# Fitting a minibinder to a CdiI immunity protein

The starting design is a 74-residue minibinder that meets its target with two helices and the loop between them. The target is a CdiI immunity protein domain-containing protein from Acidobacteriota, possibly just one domain of it.

Target: MMPTGSPIDAFLQHIGPLTWDDLVTGYDFGFLTSLEIQIAAPGEGPAVQRLRALEGSALKHFEAHLWAACTEAVGKTPRPGSSRWSQAQDRWREALLREALATETTAAQLAARVERLYEQVGCPEDMLGMLKPSQAWSGTPATVDPAAVQRFLDRSRSGIRRFGAAS

Starting design: RRRRRFFFRLAGRAVRRFAAFGVPDDDSENSLRWLRAMLRLATEFLAQGGDPTEEEIRVLRRLRELIEELEAQR

This is the structural model for those sequences.
């Protein structure tokens, strides 16, 4: 099995530069570490400089500093369910699904990646079509048809799905 | 199990963000829909058994409170 790239590498490859919404949601979903965010975060304001300077025990306050830096840079943080948050979720899902399609060689390996993504982004209902009938909660190993993944990605680019948790 | 841990971690972060910054007026319906979906899932996870942790109970309570607050504003 070939090694897969990190979520941040997949995002940079398939989507492009990370916006502040992507940094915040990437942390929310567990795709980005504090170190990756400290390195990637743009800007020179005092909040982002404080975020970059966090180390040691002060890292327990990382989340609050991340939110302050986002607010400094773009005015507010993306709230779960909002348009900004949902668009960032869509970018993360696209990046990671495209990476999975490019790197996984079996249906079972692809299913494991899709299932983990599903869990990390909050189990949104619009991903269930890719996971049926073998949803992992049954104890049966899941399989995923690459064509179903591609159809999901095609709908996402066309804007047919809205508000990721609902669709 | 892993799915339950991921879920409650994400839900906890969401509740903290709503507490810190509120729900945007122009997205309140979308946030309410998302919160209702999260509450349904939280309830399902807790029904699967095992004693809920203090954090899981706190997240569930805060989800209900946020939903009630937003419904009262409508």
């Amino acid at each position: 099995m070939m090694p897969t790239g990190s979520p941040i590498d997949a995002f940079l490859q398939h989507i492009g530069p990370l916006t502040w919404d992507d940094l915040v949601t990437g942390y929310d979903f567990g795709f980005l570490t504090s170190l990756e965010i400290q390195i990637a975060a743009p800007g020179e304001g005092p909040a982002v400089q404080r975020l970059r300077a966090l180390e040691g025990s002060a890292l327990k306050h990382f989340e609050a500093h991340l939110w302050a830096a986002c607010t400094e840079a773009v005015g507010k943080t993306p709230r779960p369910g909002s348009s900004r948050w949902s668009q960032a979720q869509d970018r993360w899902r696209e990046a990671l699904l495209r990476e999975a399609l490019a790197t996984e060689t079996t249906a079972a390996q692809l299913a494991a990646r899709v299932e983990r993504l599903y869990e990390q982004v909050g189990c949104p209902e619009d991903m269930l079509g890719m996971l049926k009938p073998s949803q992992a909660w049954s104890g049966t190993p899941a399989t995923v048809d690459p064509a179903a993944v591609q159809r999901f990605l095609d709908r996402s680019r066309s804007g047919i799905r809205r508000f990721g948790a609902a669709s | 199990r892993r799915r339950r841990r991921f879920f409650f971690r994400l839900a906890g972060r969401a509740v903290r963000r709503f507490a810190a910054f509120g729900v945007p007026d122009d997205d309140s319906e979308n946030s309410l829909r998302w919160l209702r979906a999260m509450l349904r899932l939280a309830t399902e996870f807790l029904a699967q058994g095992g004693d809920p942790t203090e954090e899981e109970i706190r997240v569930l309570r805060r989800l209900r409170e946020l939903i009630e607050e937003l419904e009262a504003q409508r």

The binder's first helix runs from the target's Glu115 and Glu119, past Asp28 and Glu63, to Trp67. Its far end, the connecting loop and the second helix gather around the target's loop at Pro78 to Ser82.

All structures and effects on binding here come from prediction, with no laboratory test behind them. Each design mutates the incumbent, the best binder so far, and is compared with it.

## 1. Position 16

Should we expect glutamate in place of Arg16, in the first helix, to leave binding intact or change it?

Result: Change it, with a large predicted loss. Arg16 forms a salt bridge with the target's Glu63 and rests on its Trp67. Glutamate only grazes that ring, and the binder's Arg13 also loses Glu63. Putting an acid near another acid probably unsettles the patch. The starting design remains the incumbent.

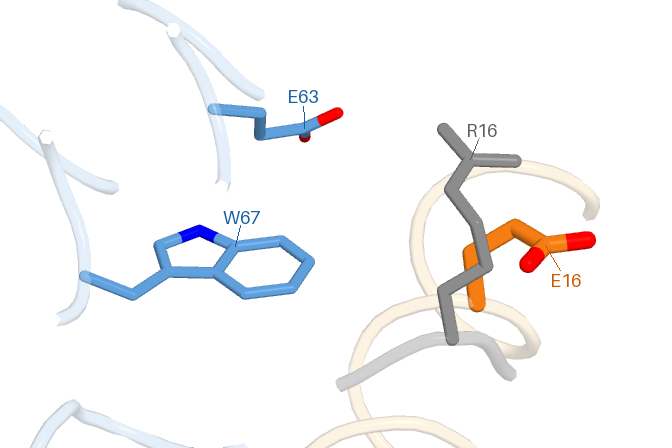
Glutamate (orange, new) in place of Arg16 (gray, old), with the target's Glu63 and Trp67 in blue. Each close-up shows one of several predicted models, with close polar atoms joined by dashes; some don't hold up in repeat predictions, and the text doesn't count them.

## 2. Position 17

What happens to binding with phenylalanine in place of Arg17, also in the first helix?

Result: It is predicted to go up. Arginine pairs with the target's Asp28, touches Trp67 and hydrogen-bonds to the Pro78 backbone. Phenylalanine gives up those polar bonds but nestles against Trp67 and the stretch from Thr77 to Pro80, displacing some contacts of the binder's Phe21. A flat ring seems to suit a surface lined with tryptophan and prolines. This becomes the incumbent.

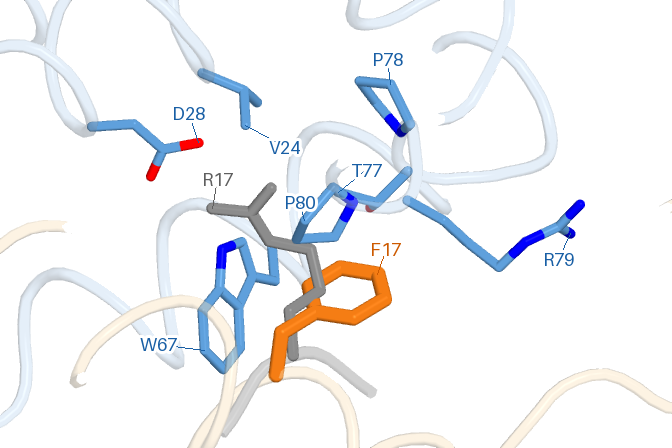
Phenylalanine in place of Arg17, with the target's Asp28, Trp67 and Thr77 to Pro80.

## 3. Position 37

What's the likely effect of arginine in place of Ala37, in the second helix?

Result: A predicted loss in binding. Alanine has no lasting contact, whereas arginine reaches the target's Cys123 backbone, Pro124 and Glu125. Meanwhile, the binder's Arg3 loses its salt bridge to the target's Glu115. The two arginines may compete around Cys123, though that is a guess. The mutation is set aside.

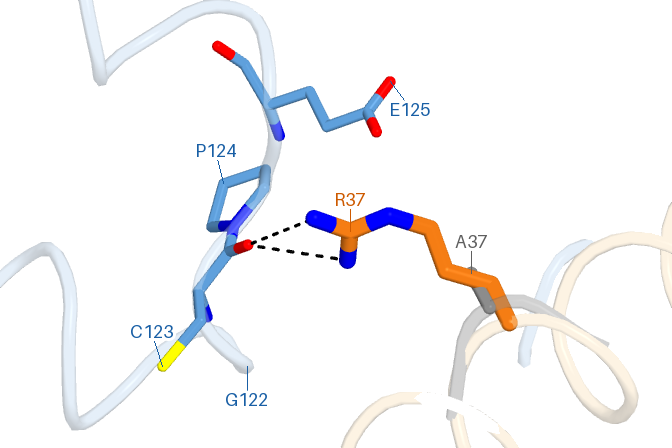
Arginine in place of Ala37, beside the target's Gly122 to Glu125.

## 4. Positions 3, 20, 24 and 37

Does binding hold or change with alanine in place of Arg3, arginine in place of Ala20 and Ala37, and aspartate in place of Pro24?

Result: It is predicted to change for the better. In the first helix, Ala3 gives up salt bridges to the target's Glu115 and Glu119 but still touches the latter, and Arg20 lies on its Trp67 as alanine did. In the loop, Asp24 loosens proline's contact with the target's Arg79. Arg37 again bonds to the target's Cys123 backbone, and the binder's Arg13 gains a salt bridge to the target's Asp28.

Shortening residue 3 may accommodate Arg37, but no single mutation can take the credit. All four enter the incumbent.

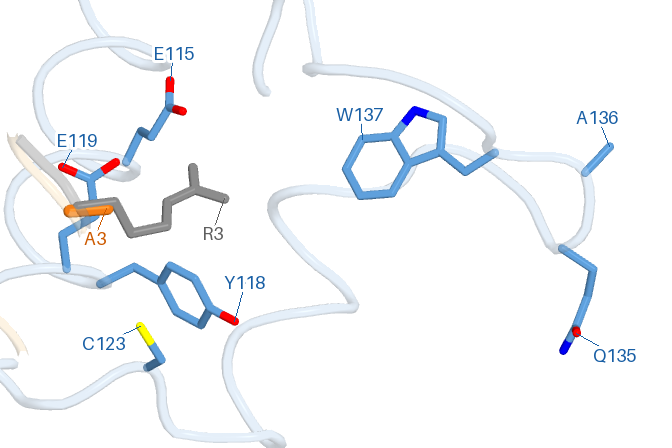
Alanine in place of Arg3, near the target's Glu115, Glu119 and Cys123.

## 5. Position 9

How does binding fare with leucine in place of Arg9, in the first helix?

Result: It is expected to stay put. Neither side chain holds on to the target, which probably explains the tolerance. The binder's Arg13 loses its bridge to the target's Asp28 at no apparent cost. The incumbent stays.

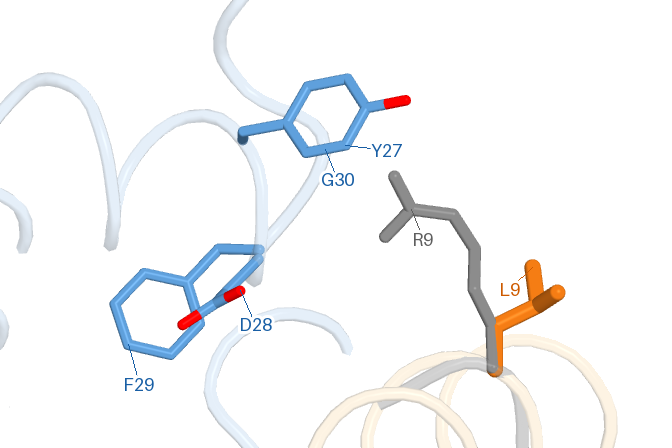
Leucine in place of Arg9, with the target's Tyr27 to Gly30.

## 6. Positions 2, 13, 27 and 38

What's the likely effect of tryptophan in place of Arg2, tyrosine in place of Arg13 and Met38, and histidine in place of Asp27?

Result: A predicted weakening of binding. In the first helix, Trp2 forfeits a salt bridge to the target's Glu119, while Tyr13 trades bridges to its Asp28 and Glu63 for contacts with Trp67 and Pro80. In the loop, His27 lets go of the target's Ser82 and Ser83, and nearby polar bonds disappear. Tyr38, like methionine, only skims the target. The lost polar contacts may outweigh the added packing, but the blame can't be divided. None is kept.

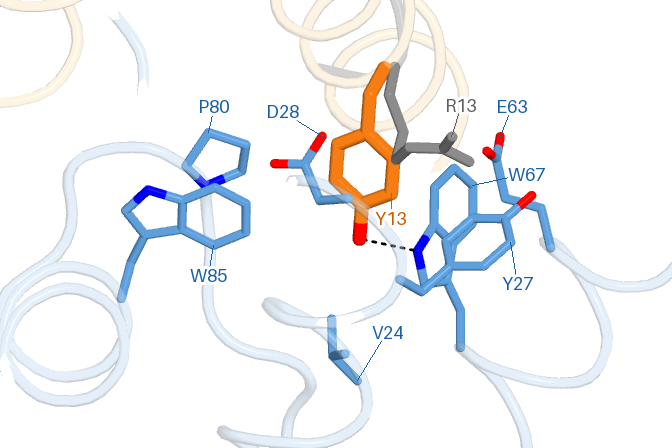
Tyrosine in place of Arg13, among the target's Tyr27, Asp28, Glu63, Trp67 and Pro80.

## 7. Positions 6, 9, 14 and 41

Should we expect binding to change with leucine in place of Phe6 and Ala14, serine in place of Arg9, and tyrosine in place of Leu41?

Result: Yes, it is predicted to fall sharply. Leu6 loosens phenylalanine's hold on the target's Arg116, Glu119 and Gln120, and Ser9 remains out of contact. Leu14 meets the target's Pro80 as alanine did. Tyr41, in the second helix, adds a hydrogen bond to the target's Glu125, but the binder's Val23 and Asn30 lose theirs to its Arg79 and Ser83. Extra bulk at 14 or 41 could be shifting the binder, though neither is tested alone. The incumbent stands.

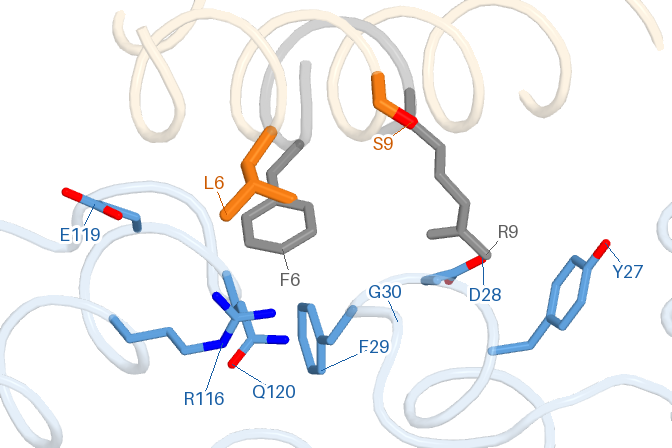
Leucine in place of Phe6 and serine in place of Arg9, with the target's Tyr27 to Gly30, Arg116, Glu119 and Gln120.

## 8. Position 43

What happens to binding with glutamate in place of Thr43, in the second helix?

Result: Modelled binding stays about level. Neither residue engages the target, so the new charge presumably has little to act on. Threonine stays.

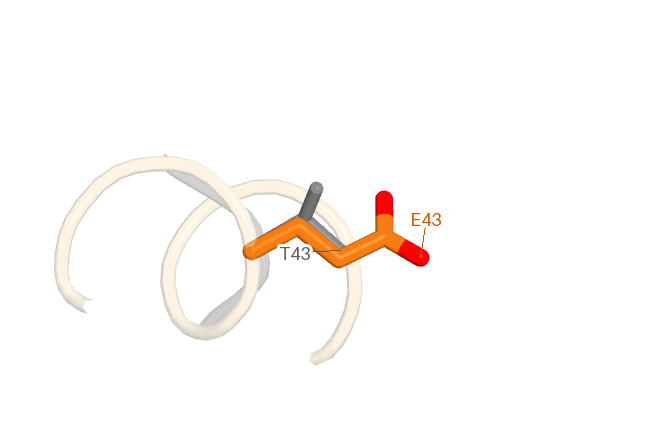
Glutamate in place of Thr43, with no target residue close enough to draw.

## 9. Position 18

What's the likely effect of methionine in place of Phe18, in the first helix?

Result: A drop in computed binding. Phenylalanine covers the target's Arg79 and Pro80, while methionine keeps only Arg79. The binder's Ser31 also loses its hydrogen bond to the Pro80 backbone. A rigid ring probably seats this loop better than a flexible chain does. Phe18 is retained.

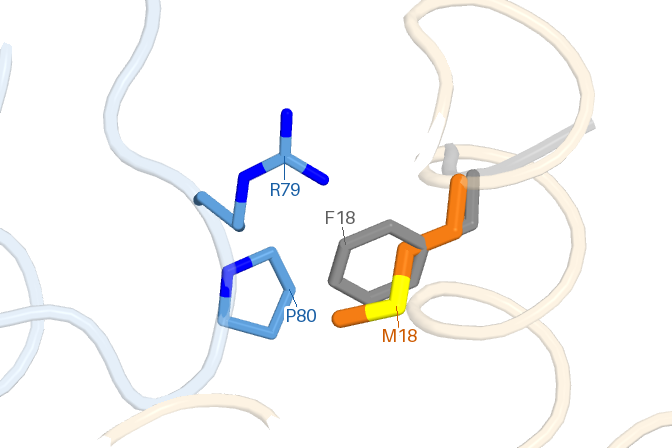
Methionine in place of Phe18, against the target's Arg79 and Pro80.

## 10. Positions 3, 6, 30 and 31

Does binding hold or change with isoleucine in place of Ala3, valine in place of Phe6, and arginine in place of Asn30 and Ser31?

Result: It changes, with a steep predicted decline. Ile3 leaves the target's Glu119, and Val6 only brushes it. In the second helix, Asn30 and Ser31 hydrogen-bond to the target's Ser83 and Pro80, and the arginines keep neither bond. Arg30 lies along the target's Gly81 to Ser83, while Arg31 brings positive charge near its Arg79. Repulsion is a plausible contributor among several. The set is dropped.

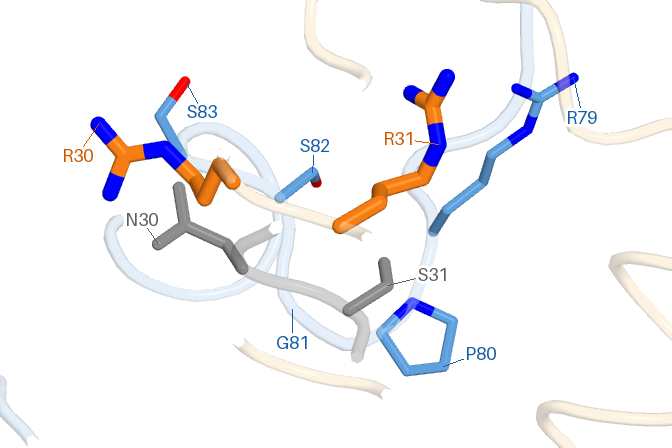
Arginine in place of Asn30 and Ser31, beside the target's Arg79 to Ser83.

## 11. Position 6

How does binding respond to asparagine in place of Phe6?

Result: It is predicted to stay put. The ring's packing on the target's Arg116, Glu119 and Gln120 dwindles to light contact with the last two. That packing appears dispensable, hinting that other mutations drive the losses in designs 7 and 10. The incumbent is unchanged.

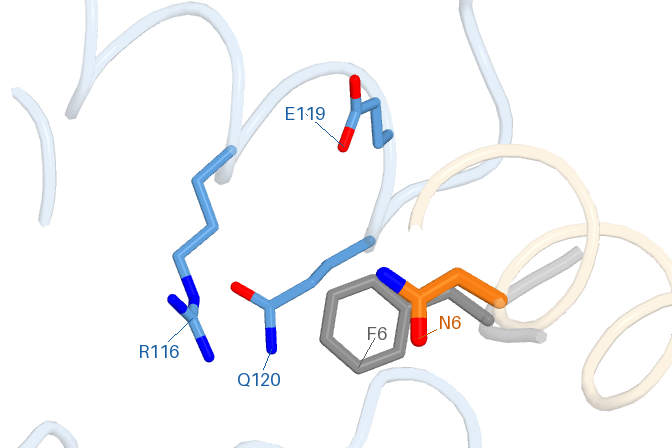
Asparagine in place of Phe6, with the target's Arg116, Glu119 and Gln120.

## 12. Position 6 again

What's the likely effect of tyrosine in place of Phe6?

Result: No real change is expected. Tyrosine keeps the ring against the target's Glu119 and Gln120, loses Arg116 and finds no hydrogen bond for its hydroxyl. This polar patch seems undemanding. Phe6 stays.

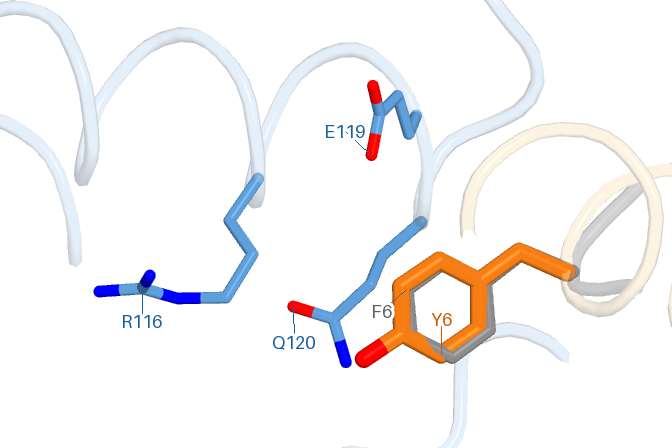
Tyrosine in place of Phe6, with the target's Arg116, Glu119 and Gln120.

## 13. Position 3

Should we expect leucine in place of Ala3 to leave binding intact or change it?

Result: Change it, for the worse, according to the prediction. Both residues touch the target's Glu119, but with leucine the binder's Arg2 loses that glutamate and the target's Arg116. New packing appears around the target's Val121 to Cys123, suggesting that the bulkier residue nudges the helix. Ala3 is kept.

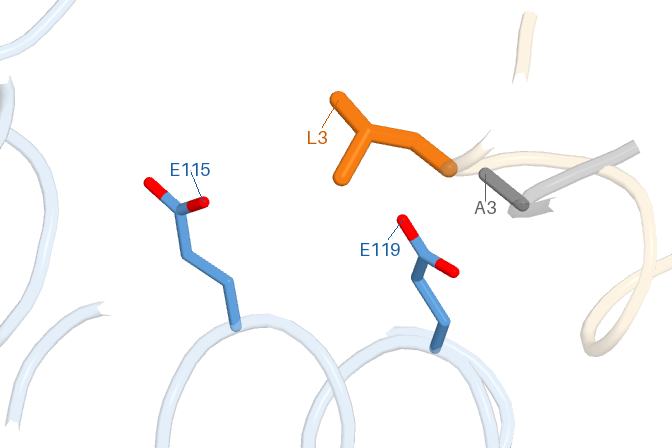
Leucine in place of Ala3, near the target's Glu115 and Glu119.

## 14. Position 40

What happens to binding with leucine in place of Arg40, in the second helix?

Result: It is expected to hold steady. Arginine's salt bridge to the target's Glu125 vanishes, and leucine makes no lasting contact. The bridge may be worth little, as is common for pairs exposed to water. The incumbent remains.

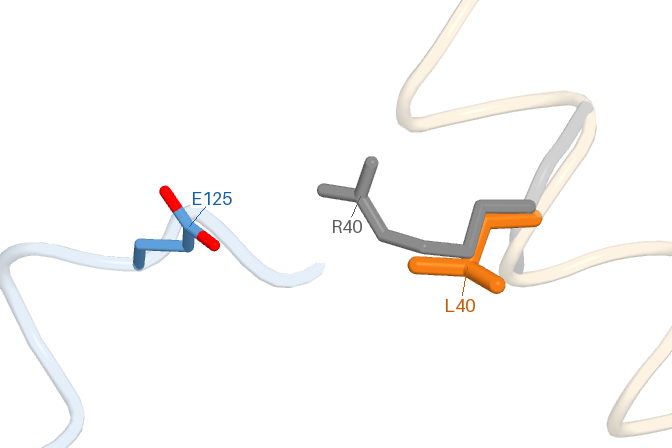
Leucine in place of Arg40, with the target's Glu125.

## 15. Position 40 again

What's the likely effect of methionine in place of Arg40?

Result: Little predicted difference. Methionine also gives up the target's Glu125 without finding another partner, reinforcing the idea that this bridge is optional. Arg40 stays.

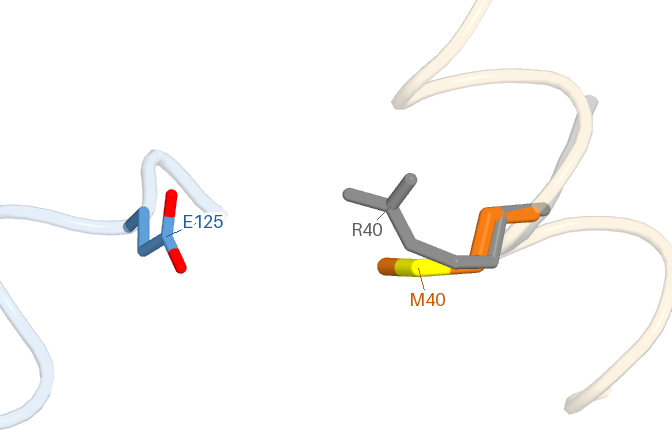
Methionine in place of Arg40, with the target's Glu125.

## What this target wants

Design 4 is the best overall, carrying Ala3, Phe17, Arg20, Asp24 and Arg37. It is predicted to bind better than the starting design, with a confidently modelled interface.

Final design: RRARRFFFRLAGRAVRFFARFGVDDDDSENSLRWLRRMLRLATEFLAQGGDPTEEEIRVLRRLRELIEELEAQR

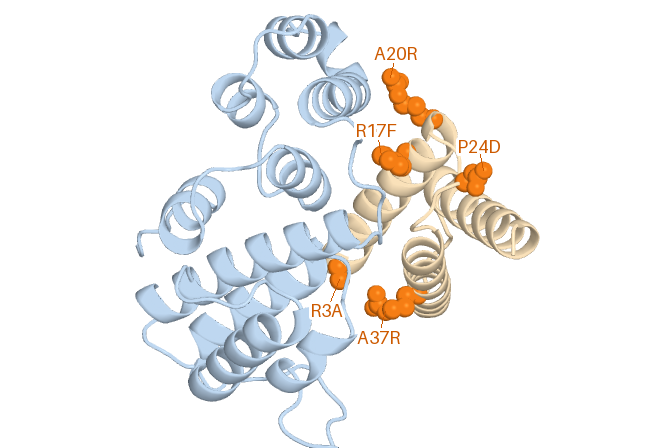
The final complex, with the target pale blue, the binder pale orange and side chains that differ from the start as orange spheres.

The predictions favor aromatic rings at binder positions 17 and 18, against the target's Trp67 and the loop around Pro80. They also favor arginine at 16, facing the target's Glu63, and small alanine at 3. Arginine at 37 helps, if at all, only alongside other mutations.

With less certainty, since these change only in groups, they favor keeping Arg2 and Arg13 by the target's acids, and compact polar residues at 27, 30 and 31 by its Pro80 to Ser83. Positions 6, 9, 40 and 43 tolerate the single substitutions tried.

The changes to avoid, by these predictions, are an acid at 16, leucine at 3, methionine at 18 and, more tentatively, positive charge beside the target's Arg79.